Nanobody recognition of a DUF7344 domain-containing protein from Natranaeroarchaeum

Target sequence: MGTHGRPASTERRSLTSGSGKRTSEIIRLLAPRRRQRLVAILEKRPATIDRHVVARTLVTEESDTNVPGSAAVQRVEIDLHHNHLPALDEAGVVQYDPERGTVQLRDTSQVKRVLAMVDRQRGYSSGL

Starting nanobody sequence: EVQLVESGGGLVQAGGSLRLSCVASGITISNHIMAWYRQPPGNERDWVATIYPDGTYYADSVKGRFTVSRDNAKNTLYLQMNSLEPEDTATYYCWDDTSLIWGQGTLVTVSS

Predicted starting complex, target first:
């Protein structure tokens, strides 16, 4: 049965994330508005970021205030820790360290493509 | 024009201290979320410390050795680095998280 050369590029090409999630599944995972804002915050920050910074930024944006209350920030941070960050980590969208309280957007072509699609569909100002 | 300019980097022996400064111009940083990041040679930029108007947070690797602060009158962010180790060798960057602006960096080399 032939010695056909396997196209090495086809077998090693990462058209999907290492987690195996399909692009359509990641797009659905990003349907919640808070998750869309969360990944937009991370996208503008190409390095590991403190979960507290994300929570404060979300409160500021969602409440349209520049003086977020500590209780509101804490509620958002709890929601991030228990709900959004674990889900996005499992899907290969972020790398979340719950013990250190840090998060980073994964730097993969699939994540970049999904975020570009979500941003265009929202019609949101990406300049925030 | 808006700029963040870091200074205070240099060569220091292990166990030594340095204070980095980040002077902001064209913006006022007094109520901003500001941070220090570092990029070791051949590696990605790592978070070091963040200062809020009402608090500070540190990466585990620098807790107890590094202190972030600011002087609102001078519009300047500081990073006091004590008990320096060779692993602290990196280019240090000032980051204004509120305005999404990077400084150009200052090199710290810690020799054993």
């Amino acid at each position: 049965m032939g010695t056909h050369g396997r196209p090495a590029s086809t077998e090693r090409r990462s058209l999907t994330s290492g987690s195996g999630k399909r692009t359509s599944e990641i797009i659905r995972l990003l349907a919640p508005r808070r998750r869309q804002r969360l990944v937009a915050i991370l996208e503008k920050r190409p390095a590991t970021i403190d979960r507290h910074v994300v929570a404060r930024t979300l409160v500021t944006e969602e409440s349209d205030t520049n003086v977020p209350g500590s209780a509101a920030v804490q509620r958002v941070e709890i929601d991030l820790h228990h709900n959004h960050l674990p889900a996005l980590d499992e899907a290969g969208v972020v790398q979340y360290d719950p013990e250190r309280g840090t998060v980073q957007l994964r730097d993969t072509s699939q994540v970049k493509r999904v975020l570009a699609m979500v941003d265009r569909q929202r019609g949101y100002s990406s300049g925030l | 024009e808006v700029q963040l300019v870091e200074s205070g980097g240099g060569l220091v022996q292990a166990g030594g201290s340095l204070r980095l400064s980040c002077v902001a111009s064209g913006i006022t940083i007094s109520n901003h979320i500001m941070a220090w990041y570092r990029q070791p040679p051949g590696n990605e930029r790592d978070w070091v410390a963040t200062i809020y108007p009402d608090g500070t947070y540190y990466a585990d690797s620098v807790k107890g050795r590094f202190t972030v602060s600011r002087d609102n009158a001078k519009n300047t962010l500081y990073l006091q680095m004590n008990s320096l180790e060779p692993e602290d060798t990196a280019t240090y960057y000032c980051w204004d998280d509120t305005s999404l602006i990077w400084g150009q960096g200052t090199l710290v080399t810690v020799s054993s």

The site on this DUF7344 protein included helical Lys44, a loop carrying Arg45, Pro46, Thr48 and Asp50, and a helix presenting His52, Val53 and Arg56, with Arg100 and Thr102 nearby. In the starting nanobody, the binding loop CDR2 faced that helix and CDR3 met target Lys44 and Arg45, while aromatic framework residues covered the stretch between. Residues are numbered sequentially along each chain, not by an antibody scheme.

All structures and changes in binding were predicted by computer, and none was measured in a laboratory. Each trial applied mutations to the baseline, the best nanobody found up to that point.

Trial 1. Tyr57Gly removed a CDR2 side chain that had rested against target His52 and hydrogen-bonded to it. The predicted effect was positive, and the variant became the baseline. Gly57 made no lasting contact with the target, so the contacts did not explain the gain, although the tyrosine was evidently dispensable.

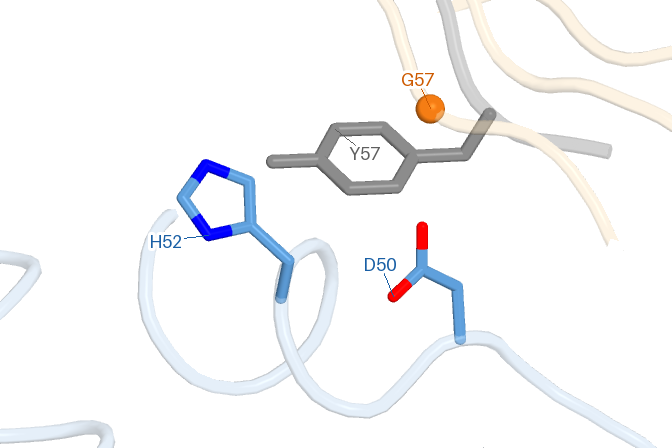
Tyr57Gly beside target Asp50 and His52, with the old side chain in gray, the new residue in orange and target residues in blue. These views use one predicted model apiece and draw its polar contacts as dashes; the text goes by what most predictions agree on, which may be fewer bonds.

Trial 2. Asp97Asn + Leu100Ile altered two CDR3 residues: the aspartate had formed a salt bridge with target Arg45, and the leucine had lain against target Lys44 and Arg45. The variant was a poorer predicted binder. Ile100 kept both partners, while Asn97 hydrogen-bonded to target Arg45 and touched Val53. Trading a charge pair for a neutral hydrogen bond was a likely cost, though the two mutations were not separated.

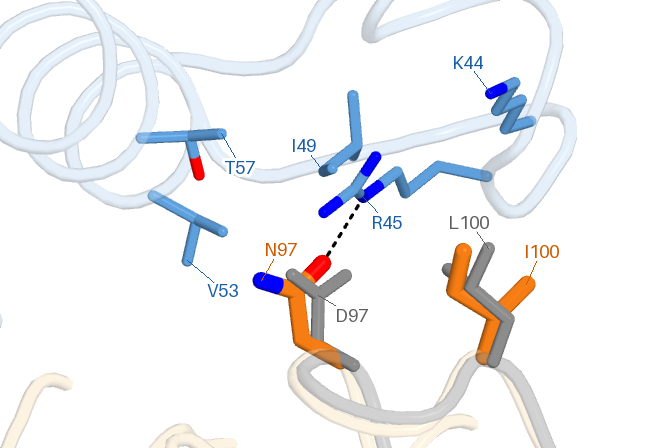
Asp97Asn + Leu100Ile with target Lys44, Arg45 and Val53.

Trial 3. Ile33Leu + Asp54Ser replaced a CDR1 residue touching target Val53 and a CDR2 residue salt-bridged to target Arg56. The predicted effect was strongly negative. No reliable complex emerged, leaving the new contacts unknown. Serine could not have preserved the charge pair, but either mutation might have been responsible.

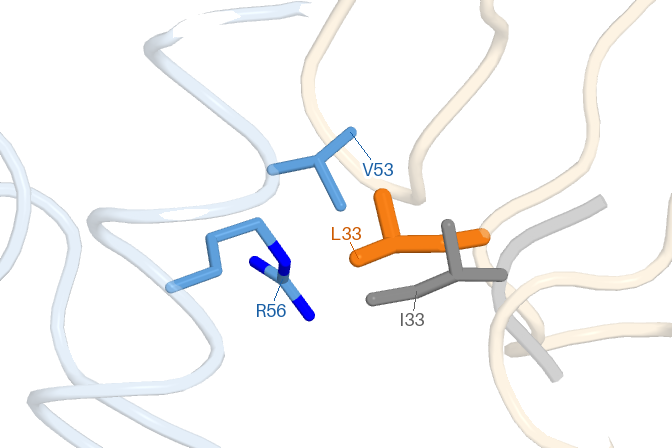
Ile33Leu near target Val53 and Arg56.

Trial 4. Thr50Ile changed a CDR2 residue that had only grazed target Asp50 and Val53. This gave a far poorer predicted binder, which could not be placed on the target with confidence. Isoleucine may have brought too much nonpolar bulk beside the target carboxylate while removing a hydroxyl suited to it.

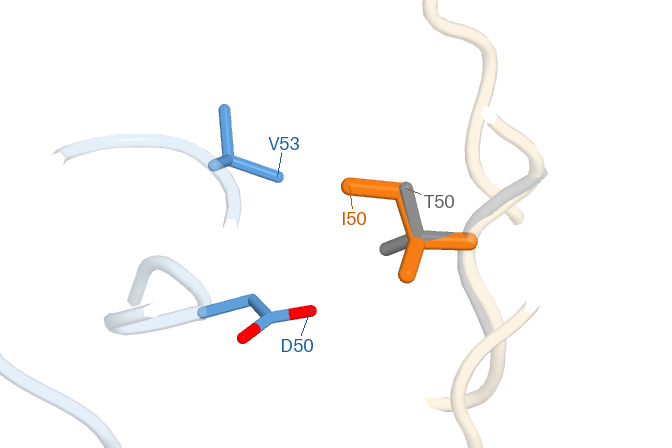
Thr50Ile superimposed on the baseline complex, with target Asp50 and Val53.

Trial 5. Asp97Gly deleted the CDR3 side chain that had pressed against target Arg45 and paired with its charge. The predicted effect was large and negative, and the binding arrangement became uncertain. Together with trial 2, this suggested that the position needed a carboxylate, although glycine might also have loosened the loop.

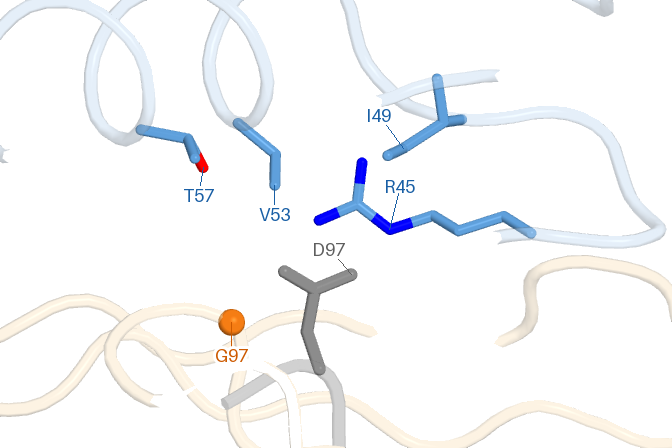
Asp97Gly with target Arg45, Ile49 and Val53.

Trial 6. Ile33Trp put an indole ring in place of the CDR1 side chain that had met target Val53. The nanobody became a much poorer predicted binder. There was no dependable structure to inspect, but the ring was plausibly too large for the space beside the target helix.

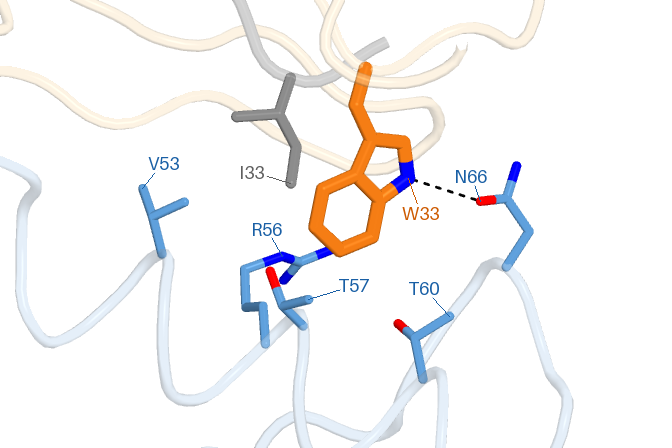
Ile33Trp among target Val53, Arg56, Thr57 and Thr60.

Trial 7. Ile33Leu, now alone, moved the branch point of the same side chain facing target Val53. Its predicted effect was strongly negative. Leu33 only brushed target Arg56, and binder Thr50 came against target Val53 instead. In CDR3, Trp95 lost its packing with target Arg45 and Pro46, as did Asp97 with Arg45. A change of shape at constant size had apparently unsettled other parts of the interface, and it could have accounted for trial 3 by itself.

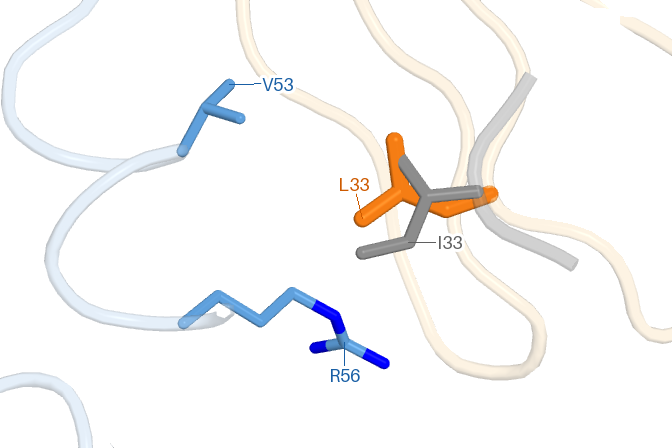
Ile33Leu beside target Val53 and Arg56.

Trial 8. Tyr52Gln + Leu100Asp changed both CDR2 and CDR3. The tyrosine had hydrogen-bonded to target Asp50 and covered His52, Val53 and Arg56, while the leucine had touched target Lys44 and Arg45. A far poorer predicted binder resulted, with no trustworthy placement. Lost packing at either position could have been the cause, and adding an acid near two basic residues did not rescue the pair.

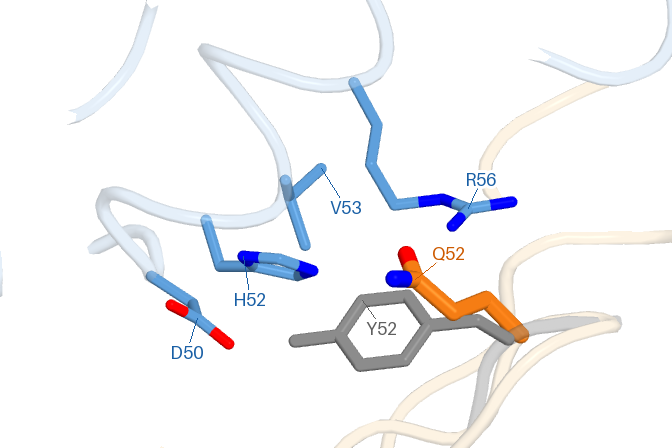
Tyr52Gln overlaid on the baseline complex, with target Asp50, His52, Val53 and Arg56.

Trial 9. Tyr52Leu + Asp97Tyr exchanged the ring lying on the target helix and the acid paired with target Arg45. The predicted effect was sharply negative, and no new contacts could be assigned with confidence. In light of trial 5, losing the salt bridge might have sufficed, so the leucine could not be judged separately.

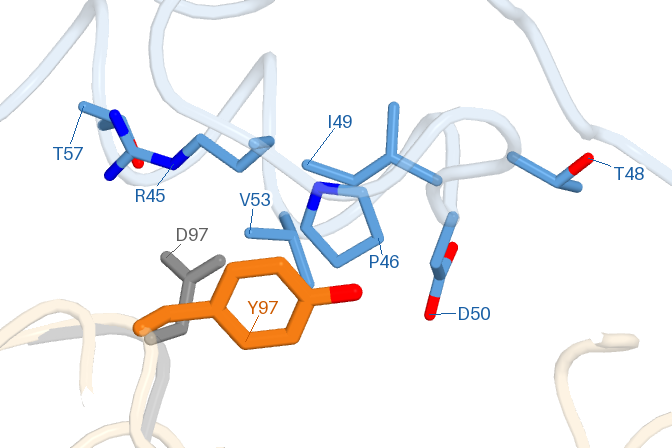
Asp97Tyr laid onto the baseline complex, near target Arg45, Pro46 and Val53.

Trial 10. Ile33Leu + Asp54Leu again changed the binder residues that had met target Val53 and Arg56, respectively. The variant was a much poorer predicted binder and lacked a well-defined complex. Because Ile33Leu had been costly alone, the trial said little about the value of binder Asp54.

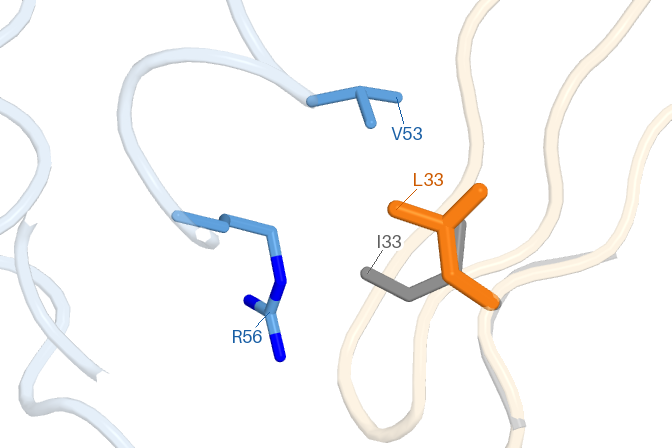
Ile33Leu superimposed on the baseline complex, with target Val53 and Arg56.

Trial 11. Leu100Ser placed a small polar residue where leucine had leaned on target Lys44 and Arg45. The predicted effect was negative. Ser100 found no steady partner, and binder Asp97 lost its packing against target Arg45. Lysine and arginine carry hydrocarbon stems below their charged tips, and leucine had probably covered these and helped hold the arginine in place.

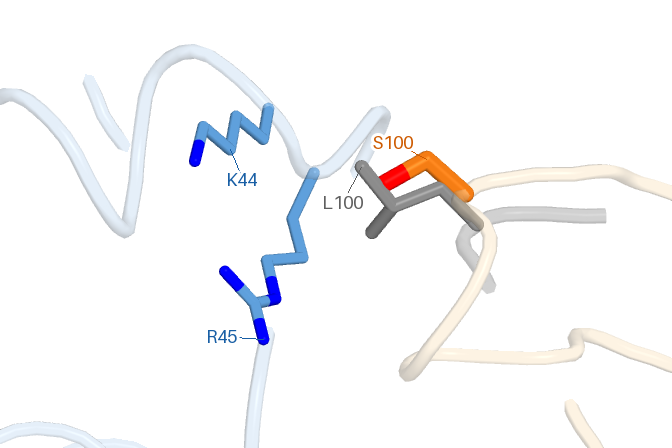
Leu100Ser beside target Lys44 and Arg45.

Trial 12. Tyr52Arg introduced a positive charge where the binder's tyrosine had contacted target Asp50, His52, Val53 and Arg56. It produced a far poorer predicted binder whose position on the target was unresolved. Arginine could in principle have paired with target Asp50, but repulsion from Arg56 and altered packing may have mattered more.

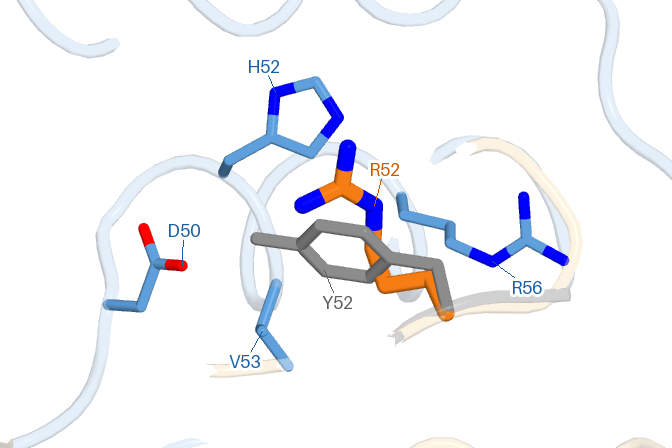
Tyr52Arg with target Asp50, His52, Val53 and Arg56.

Trial 13. Ile33Asp + Ala59Met replaced the isoleucine touching target Val53 and a CDR2 alanine with no regular target contact. The predicted effect was positive, and both mutations joined Gly57 in the baseline. Asp33 formed a salt bridge with target Arg56, whereas Met59 only skimmed target Arg100. Binder Thr50 gained a hydrogen bond to target Asp50, and binder Asp97 reached target Val53. The new charge pair was a plausible contributor, but neither mutation was tested alone.

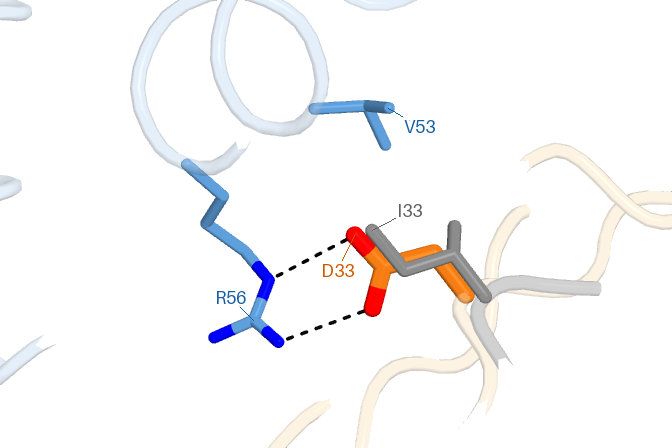
Ile33Asp near target Val53 and Arg56.

Trial 14. Tyr52Ala trimmed away the ring that now rested on target His52 and Arg56. The variant was a much poorer predicted binder than the new baseline. Ala52 still touched target Arg56, binder Pro53 and Asp54 closed against that arginine, and Asp54 hydrogen-bonded to target His52. These additions apparently did not make up for reducing the side chain to a methyl group.

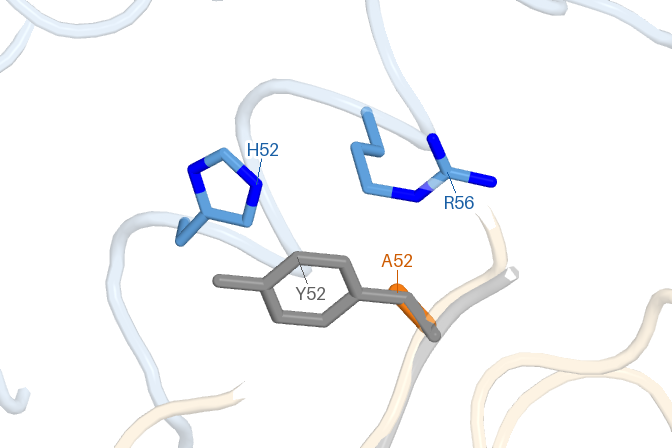
Tyr52Ala beside target His52 and Arg56.

Trial 15. Tyr52Thr + Gly57His replaced the same ring on target His52 and Arg56, along with a glycine that had no steady partner. The result was a better predicted binder, and both mutations entered the baseline. Binder Thr52 and Pro53 lay against target Arg56, and His57 hydrogen-bonded to target Asp50. Binder Asp54 gained packing and a hydrogen bond with target His52, while binder Trp95 lost contact with target Arg45. Since trial 14 had shown a similar rearrangement, the difference may have come from threonine's greater bulk than alanine, the histidine's hydrogen bond, or both.

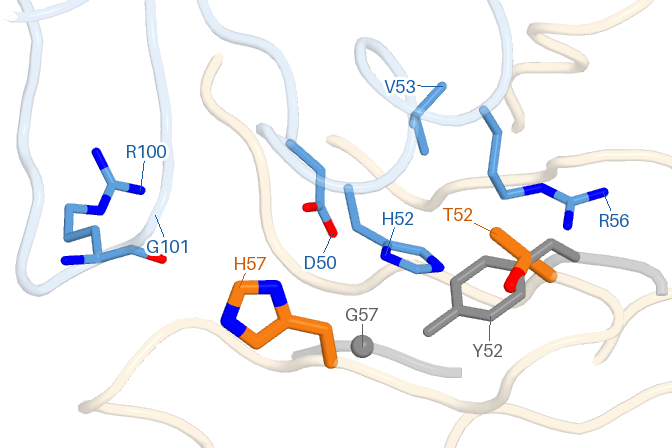
Tyr52Thr + Gly57His with target Asp50, His52, Val53 and Arg56.

Trial 16. Thr50Asn substituted an amide for the binder side chain that had touched target Asp50 and hydrogen-bonded to it. The predicted effect was negative, so threonine stayed. Asn50 made both kinds of contact with the same partner, leaving the decline unexplained.

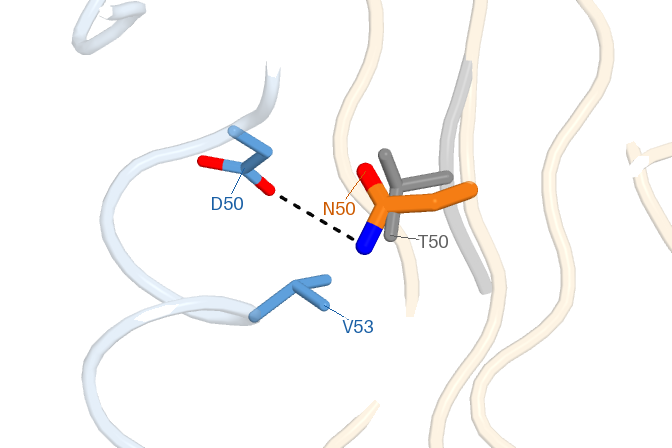
Thr50Asn near target Asp50 and Val53.

The best design came from trial 15. It differed from the start by Ile33Asp + Tyr52Thr + Tyr57His + Ala59Met and was a far better predicted binder, with a confidently modelled interface.

Final nanobody sequence: EVQLVESGGGLVQAGGSLRLSCVASGITISNHDMAWYRQPPGNERDWVATITPDGTHYMDSVKGRFTVSRDNAKNTLYLQMNSLEPEDTATYYCWDDTSLIWGQGTLVTVSS

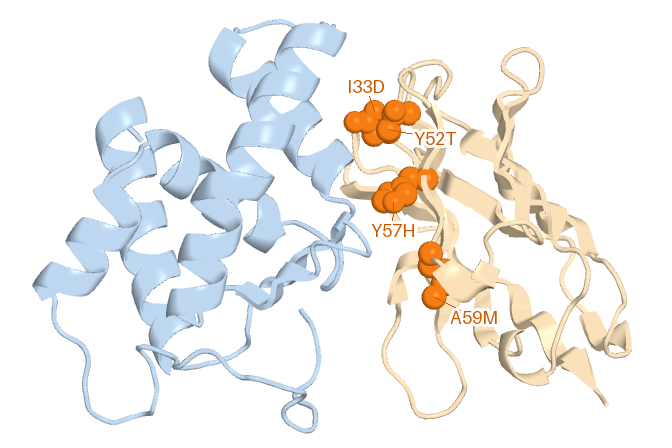
The whole final complex, with the target in pale blue, the nanobody in pale orange and side chains differing from the start as orange spheres.

Overall, the predictions favored acidic binder residues opposite the target's arginines: Asp33 and Asp54 at Arg56, Asp97 at Arg45, and framework Asp46 at Arg100. Of these, Asp97 had the most direct support, since every variant lacking it was a poorer predicted binder. Nonpolar packing accompanied the charges, with binder Leu100 against target Lys44 and Arg45. The binder's Tyr37, Trp47, Trp95 and Trp102, which were never varied, covered the target loop from Pro46 to Asp50.

Near target Asp50, the predictions favored hydrogen-bonding partners, namely binder Thr50 and His57, the latter tested only together with Thr52. They disfavored leucine or tryptophan at binder position 33, isoleucine or asparagine at 50, alanine or arginine as lone changes at 52, and serine at 100.